# Side-chain replacements in a minibinder against a FeoA domain protein

The target is a FeoA domain protein from Eubacteriales.

Target sequence: MTSEQAVSSKFQRERNPMVSAPQIPLAMVSGGETVKVLSIRGKDEVQRFLRNLGFIEGAEVTVISELGGNVIVSVKGTRVAVSKSMAARVVTG

Starting binder sequence: SLADLHFALFVRREGGRDVVRAHTPSPAFARRLRRGRATPAELAYYHRETLSLLRAFRAEGVIDEETFQELRAKILAQ

Here is the predicted structure of the unmutated complex.
């Protein structure tokens, strides 16, 4: 059955979503890539800070560039520059 | 502590033009900065971190050199 090869290829690509889906901090996302915000790590203040910038669960974020320990992203149509330390608090998938 | 002071720059469309705005989650720090009561260490950290973000915006072409110099002067005047 050709669907078994497709299913096997799909399992290899997805790596079984129940076991592991790649979740990486925004700080590690390559320039030009678009990812989705899964969660934000940190104290309530940090979460409010990032949420107010548009980093809310389900938001799409495109990494535009990085320079000198900072990243520039586009989120909800807004260009934002934050440190890699803050970007590391944004978990993406 | 200084590690708890965070900053971002963002561009917002206001009145048909792009405006760069700074954001910090610390209202207490913002008040100290406005009143000239930031410690020398806090002020140096604020200058370094926000200028670093501003340079990233310039390098990516988010702002031109004239806008960069204007915003830099505003940051350093605080």
């Amino acid at each position: 059955m050709t669907s078994e090869q497709a299913v096997s290829s799909k399992f290899q690509r997805e790596r079984n979503p129940m076991v592991s889906a790649p979740q990486i901090p925004l700080a590690m996302v390559s320039g030009g890539e678009t990812v989705k915000v899964l969660s934000i790590r940190g104290k309530d203040e940090v979460q409010r800070f990032l949420r107010n910038l548009g980093f809310i669960e389900g938001a799409e974020v495109t990494v535009i560039s990085e320079l000198g320990g900072n990243v520039i992203v586009s989120v909800k149509g807004t260009r934002v520059a934050v440190s890699k330390s803050m970007a590391a608090r944004v978990v993406t998938g | 502590s200084l590690a708890d002071l965070h900053f971002a720059l963002f561009v917002r469309r206001e009145g048909g033009r792009d405006v760069v705005r700074a954001h910090t989650p610390s209202p207490a720090f913002a008040r100290r900065l406005r009143r000239g009561r930031a410690t020398p260490a806090e002020l140096a950290y604020y200058h370094r971190e926000t200028l670093s973000l501003l340079r990233a915006f310039r390098a990516e072409g988010v702002i031109d050199e004239e806008t960069f110099q204007e915003l830099r002067a505003k940051i350093l005047a605080q």

All structures and binding outcomes here are predicted by computation, not measured by experiment.

## Candidate 1: D18A

Replacing D18 with alanine in the binder's second strand is predicted to impair binding. The aspartate only grazes target R79, and alanine makes no lasting contact. Removing a negative charge near that arginine may cost some electrostatic attraction. The starting design remains the baseline, the best design so far.

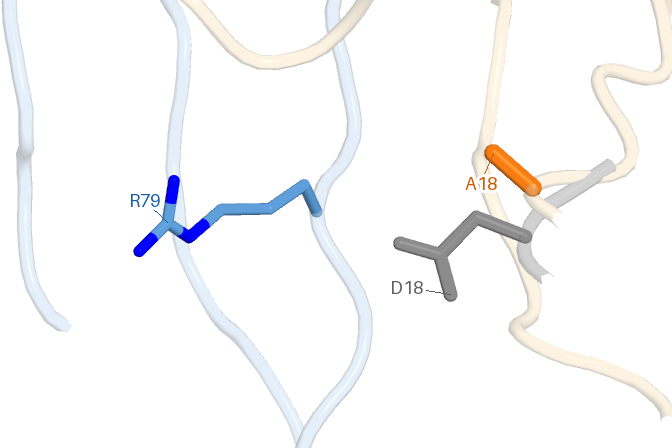
D18A is shown beside target R79, with the old side chain gray, the new one orange and the target blue. Only one of the repeated predictions is pictured each time, with dashes for its possible hydrogen bonds; only those that persist from model to model count as bonds in the text.

## Candidate 2: F10D/V62K

This pair, in the binder's first strand and a loop, underperforms in silico. F10 lies against target L53 and V80, whereas aspartate meets target T78 and V80. Binder position 62 stays against target R79, while binder E60 trades its hydrogen bond to target S65 for a salt bridge with that arginine. A carboxylate beside nonpolar residues is a plausible cost, but neither replacement is tested alone.

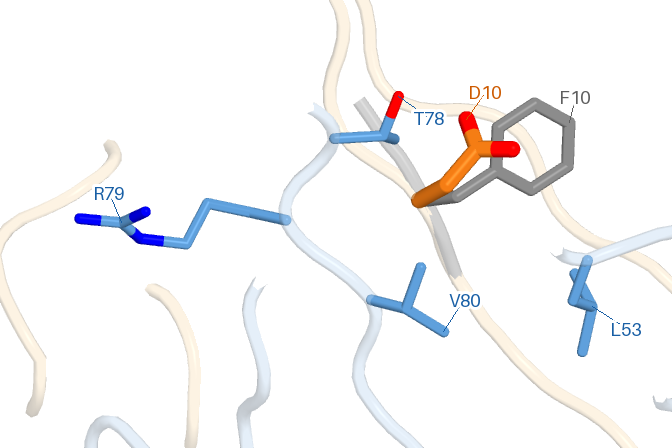
F10D is shown with target L53, T78, R79 and V80.

## Candidate 3: E60L

E60L, in the binder's second helix, brings a predicted loss. Glutamate rests against target I64 and I72 and hydrogen-bonds to S65. Leucine touches target S65, L67 and I72 but cannot form that bond. Either the missing bond or an awkward fit of the branched side chain could be responsible.

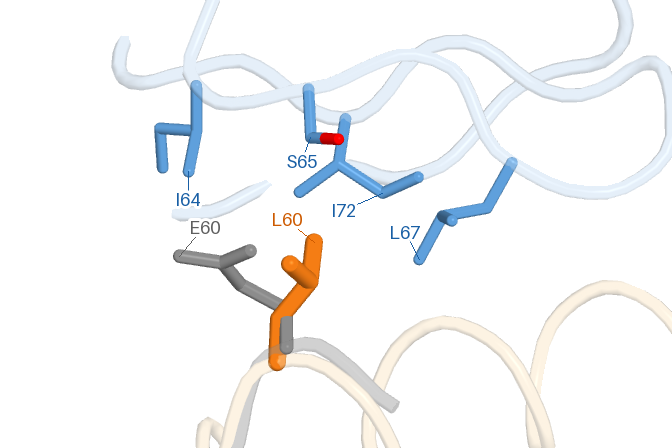
E60L appears with target I64, S65, L67 and I72.

## Candidate 4: F10L/E60A

Together, F10L and E60A are predicted to improve binding. Leucine keeps phenylalanine's contacts with target L53 and V80 and adds T78. Alanine retains only target I72, so the hydrogen bond to target S65 appears dispensable in this combination. Smaller side chains may let the strand and helix settle more comfortably, though the credit cannot be divided. Both replacements enter the baseline.

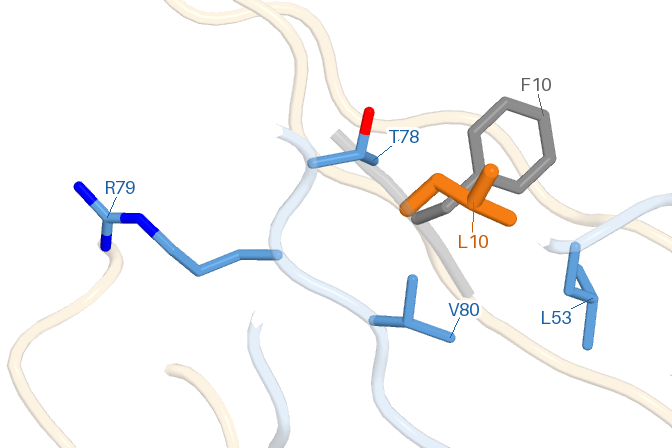
F10L is drawn beside target L53, T78, R79 and V80.

## Candidate 5: A60L

With A60L, the design is far inferior by the score. Leucine keeps the contact with target I72 and reaches S65, and binder V11 gains packing against target R79, so added contact is no guarantee of benefit. Leucine has now fared worse than both glutamate and alanine, suggesting that nonpolar bulk is poorly suited to the space beside the target's serine. The baseline keeps A60.

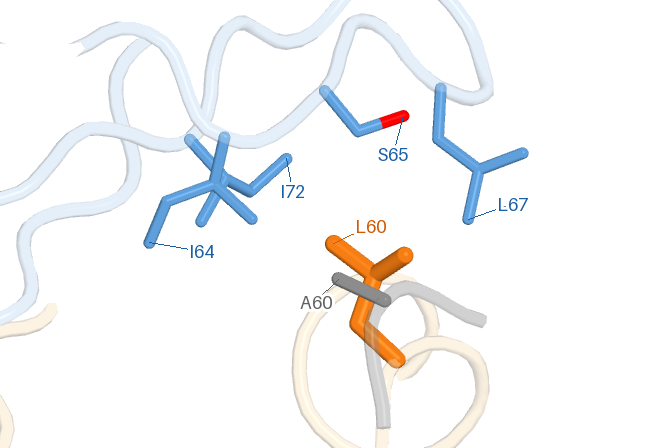
A60L is shown among target I64, S65, L67 and I72.

## Candidate 6: D4S/F7V

D4S/F7V, in the loop before the binder's first strand, gives a predicted loss. Neither aspartate nor serine at position 4 engages the target steadily. F7 brushes target F49, A81 and V82, while valine reaches only F49; binder V11 gains contact with target R79. The lost ring or altered charge may matter, but such light contacts offer no firm explanation.

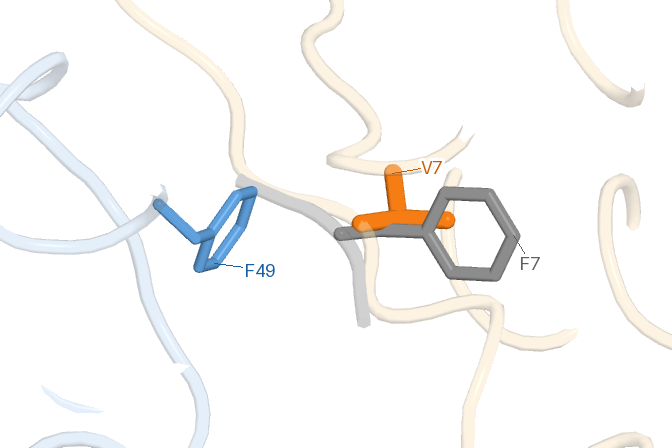
F7V appears next to target F49.

## Candidate 7: L10D/F57W

Combining L10D in the first strand with F57W in the second helix is predicted to impair binding severely. In the baseline, L10 contacts target L53, T78 and V80, and F57 covers target I72, R79, V80 and A81. The variant cannot be placed reliably on the target, so its contacts are unknown. Burying a charge and enlarging a surrounded ring are both possible causes.

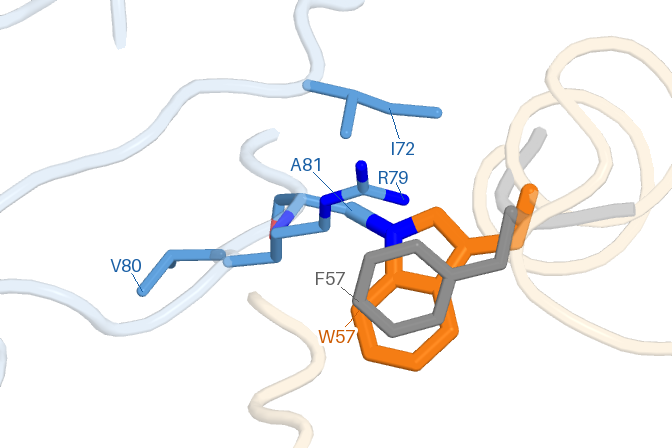
F57W is drawn with target I72, R79, V80 and A81.

## Candidate 8: A8Y/A60T

A8Y/A60T underperforms in silico by a wide margin. In the first strand, tyrosine keeps alanine's contacts with target F49 and L53 and adds V82, but binder H23 loses its hold on target F49 and L53. Threonine still meets target I72, and binder A56 gains target L67. The tyrosine ring may crowd out the histidine, although extra bulk at binder position 60 could also contribute.

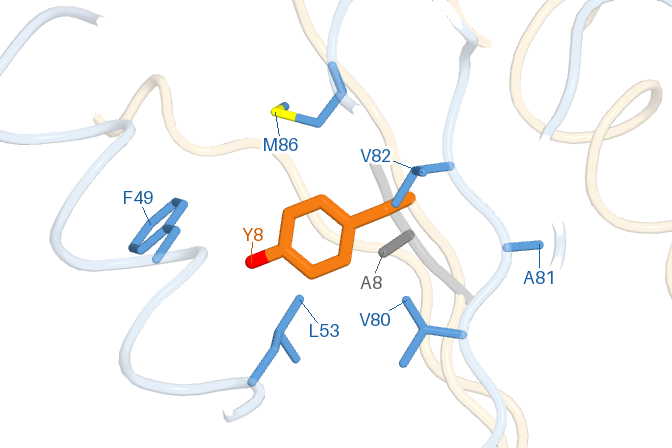
A8Y is shown with target F49, L53, V80, A81, V82 and M86.

## Candidate 9: H6L/F57Q

A large predicted loss follows H6L/F57Q. Binder loop position 6 touches target M86 with either side chain. Glutamine at 57 keeps target I72 and A81 but gives up R79 and V80, and binder H23 separates from target L53. A polar amide may be a poor match for the surface that phenylalanine covered, though H6L cannot be excluded as a cause.

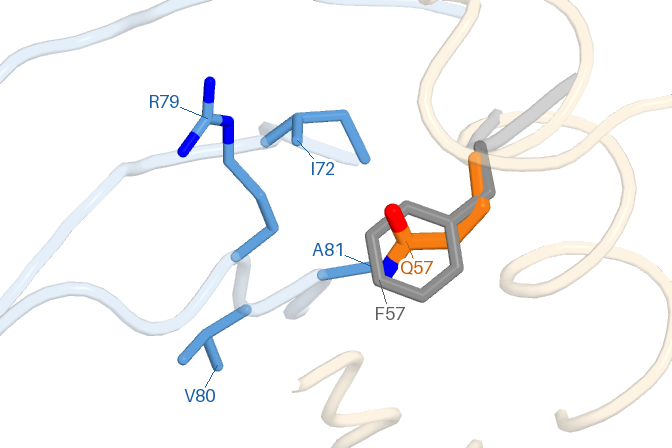
F57Q appears beside target I72, R79, V80 and A81.

## Candidate 10: R12K/L53A

R12K/L53A is markedly inferior by the score. In the binder's first strand, R12 hydrogen-bonds to target T78, which lysine only skims. In its second helix, L53 sits against target N70, A81 and V82, whereas alanine makes just faint contact with N70 and A81. Both replacements shorten the side chain, and removing the leucine plausibly leaves a gap in the interface.

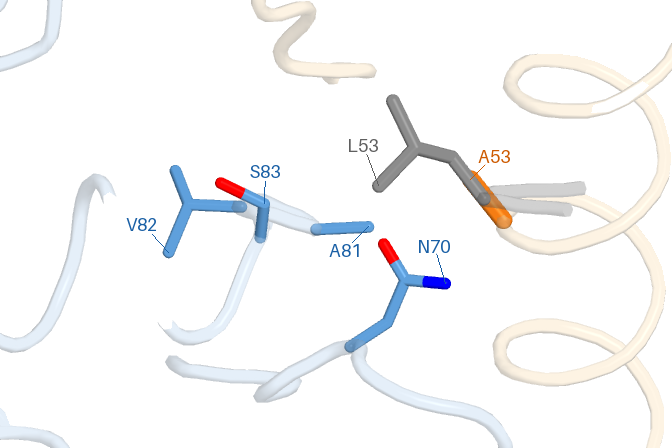
Binder L53A is shown with target N70, A81, V82 and S83.

## Candidate 11: L10T

On its own, L10T outperforms the baseline in silico. Threonine keeps the contacts with target T78 and V80 while letting go of target L53. Its binder neighbors L9 and V11 form backbone hydrogen bonds with target A81 and R79, pairing strand with strand. Small, β-branched threonine favors strand geometry and may support this pairing, with a hydroxyl that suits the polar target T78. The baseline now carries T10 and A60.

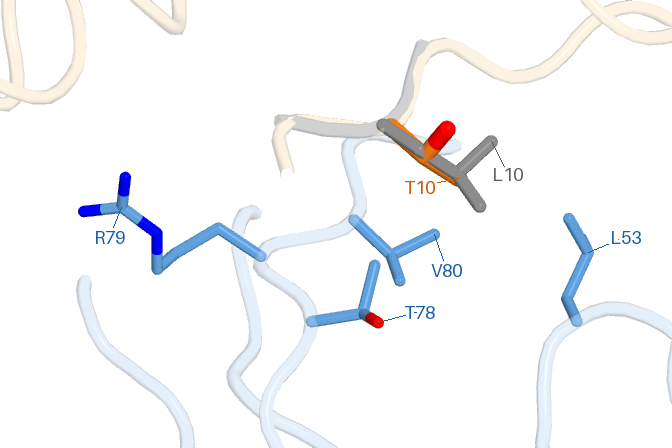
L10T is drawn among target L53, T78, R79 and V80.

## Candidate 12: T10W

T10W is predicted to impair binding greatly. Tryptophan retains target T78 and V80 and reaches target L53, but binder H23 loses contact with that same leucine. The large ring probably disturbs the neighboring packing. This agrees with the preceding result: a compact fit at binder position 10 seems to count for more than hydrophobic reach.

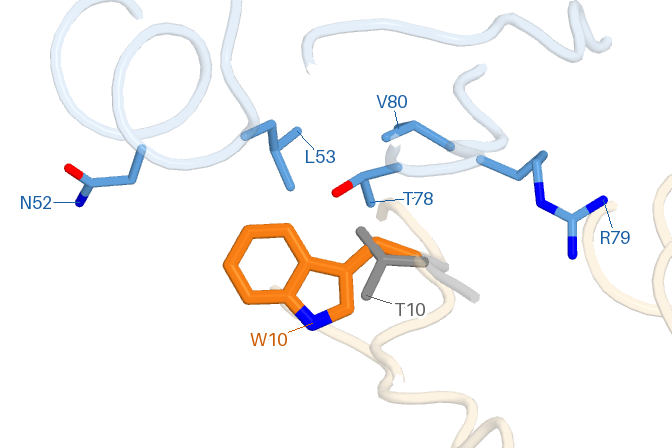
T10W appears with target N52, L53, T78, R79 and V80.

## Candidate 13: A8K/L53E

The pair A8K/L53E produces a steep predicted loss. Lysine, like alanine, lies against target F49 and L53. Glutamate at binder position 53 keeps target A81 but loses N70 and V82. Binder R12 gains a hydrogen bond to the backbone of target K76, while the backbone bond between binder L9 and target A81 disappears. Both charges face largely nonpolar surroundings, and either could upset the strand pairing.

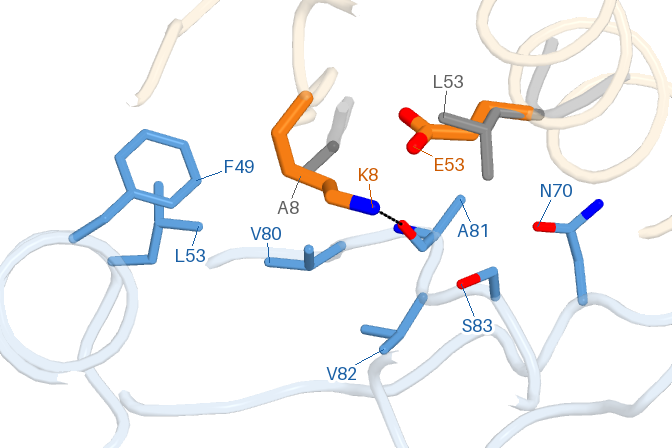
Binder A8K/L53E is shown with target F49, L53, N70, V80, A81, V82 and S83.

## Candidate 14: S26G/F57V

S26G/F57V leaves predicted binding about the same. Binder loop position 26 has no persistent target contact either way. Valine at 57 reduces phenylalanine's broad packing to a light touch on target I72 and A81. Meanwhile, target F49 exchanges binder P25 for H6, and binder R12 settles against target T78. These shifts may compensate; in any case, the aromatic ring is not essential in this pair. Neither replacement is kept.

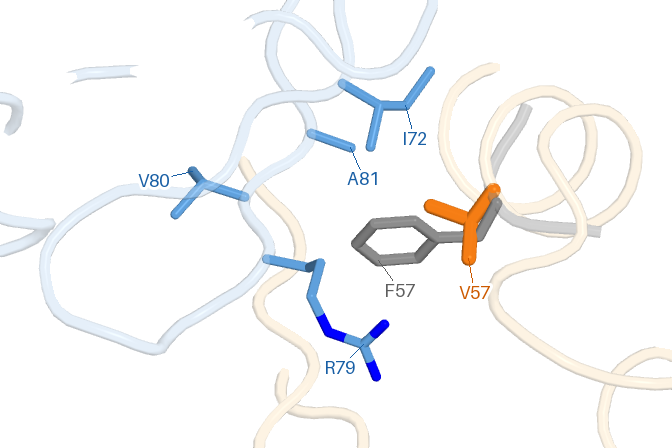
F57V is drawn beside target I72, R79, V80 and A81.

## Candidate 15: L71A

L71A, in the binder's third helix, is superior by the score. Neither leucine nor alanine contacts the target steadily. Elsewhere, binder R12 adds packing against target T78, and binder A8 loses target L53. A subtle repositioning of the binder is possible, but the contacts do not explain the predicted gain. A71 joins T10 and A60 in the baseline.

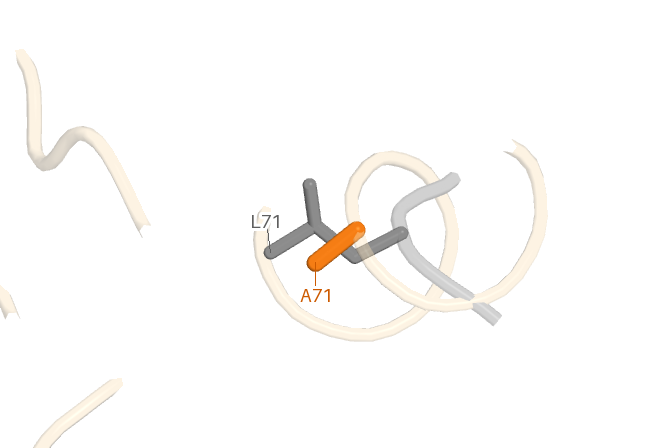
L71A is shown with no target residue near enough to draw.

## Candidate 16: R12Y

With R12Y, the design performs about as well as the baseline in silico. Arginine both hydrogen-bonds to and leans against target T78, whereas tyrosine finds no stable partner. That interaction therefore seems to contribute little, which hints that L53A was the more costly half of candidate 10. The baseline keeps R12.

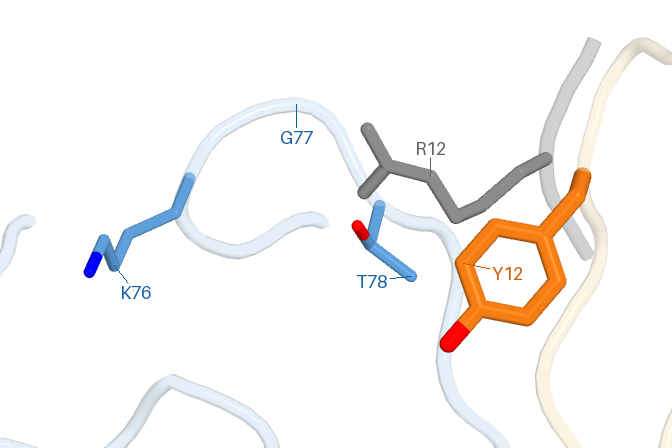
R12Y appears alongside target K76, G77 and T78.

## Candidate 17: H6E/D18L

H6E/D18L yields no clear predicted change. Glutamate preserves histidine's contact with target M86 and forms a salt bridge with target R89, while binder P25 loses target E45. Binder position 18 has no steady contact before or after. Water may screen the new bridge, or the replacements may offset each other, since removing D18 was unfavorable in candidate 1. Neither is carried forward.

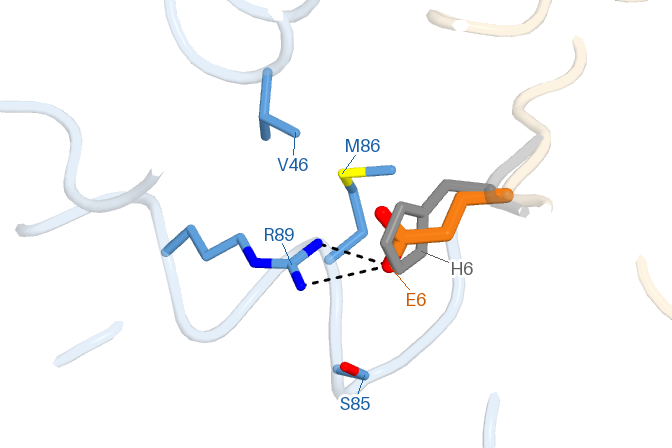
H6E is shown with target V46, S85, M86 and R89.

## Candidate 18: T24K

T24K, in the loop after the binder's second strand, is roughly level with the baseline by the score. Both side chains only graze target F49. Binder A8 regains target L53, while binder P25 parts from target E45 and F49. These changes may be minor or may cancel, and T24 is retained.

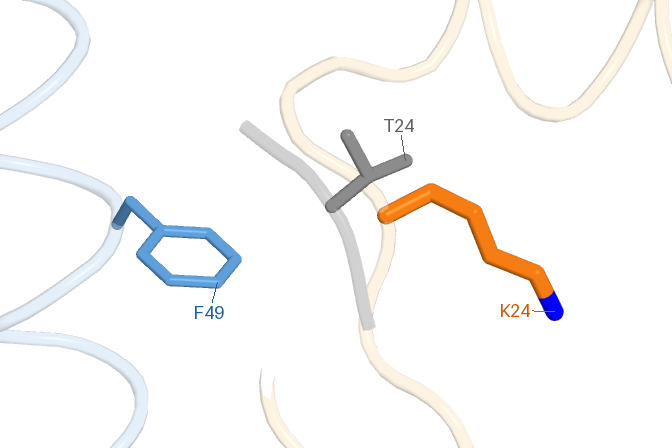
T24K is drawn next to target F49.

## The final design and what the target favors

The best design is candidate 15, which differs from the start by F10T/E60A/L71A. It far outperforms the starting design in silico, and its interface is predicted with confidence.

Final binder sequence: SLADLHFALTVRREGGRDVVRAHTPSPAFARRLRRGRATPAELAYYHRETLSLLRAFRAAGVIDEETFQEARAKILAQ

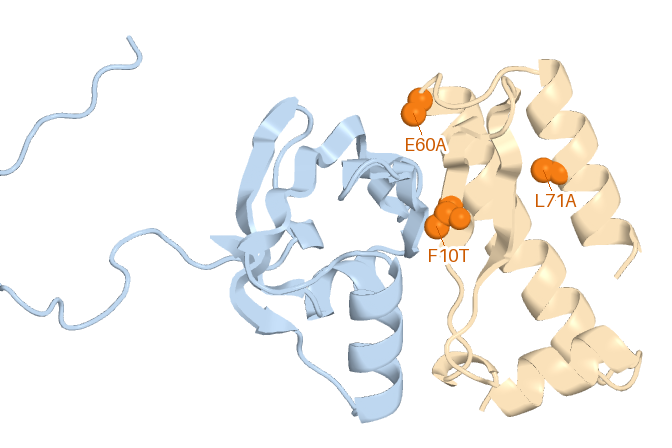
The final complex shows the target in pale blue, the binder in pale orange and the side chains that differ from the start as orange spheres.

The predictions favor a binder that pairs a strand with the target, through backbone hydrogen bonds from binder L9 and V11 to target A81 and R79. Between them, at binder position 10, compact threonine does best among the residues tried. Tryptophan is strongly disfavored there, and aspartate appears only in losing pairs. Nearby, a small A8 seems to leave room for binder H23 to cover target F49 and L53.

On the binder's second helix, S52 hydrogen-bonds to target N70, nonpolar L53 meets target N70, A81 and V82, and F57 spans target I72 and R79 through A81. The predictions favor keeping leucine at 53 and a nonpolar residue at 57, where valine is tolerated, although all evidence for these positions comes from paired replacements. At binder position 60 they favor alanine over leucine, as they do away from the interface at position 71.

Binder positions 6, 12 and 24 accept some variation, without predicted benefit. Overall, the predictions favor preserving strand pairing and nonpolar packing while avoiding excess bulk at binder positions 8, 10 and 60 and, more tentatively, charges at 8, 10 and 53.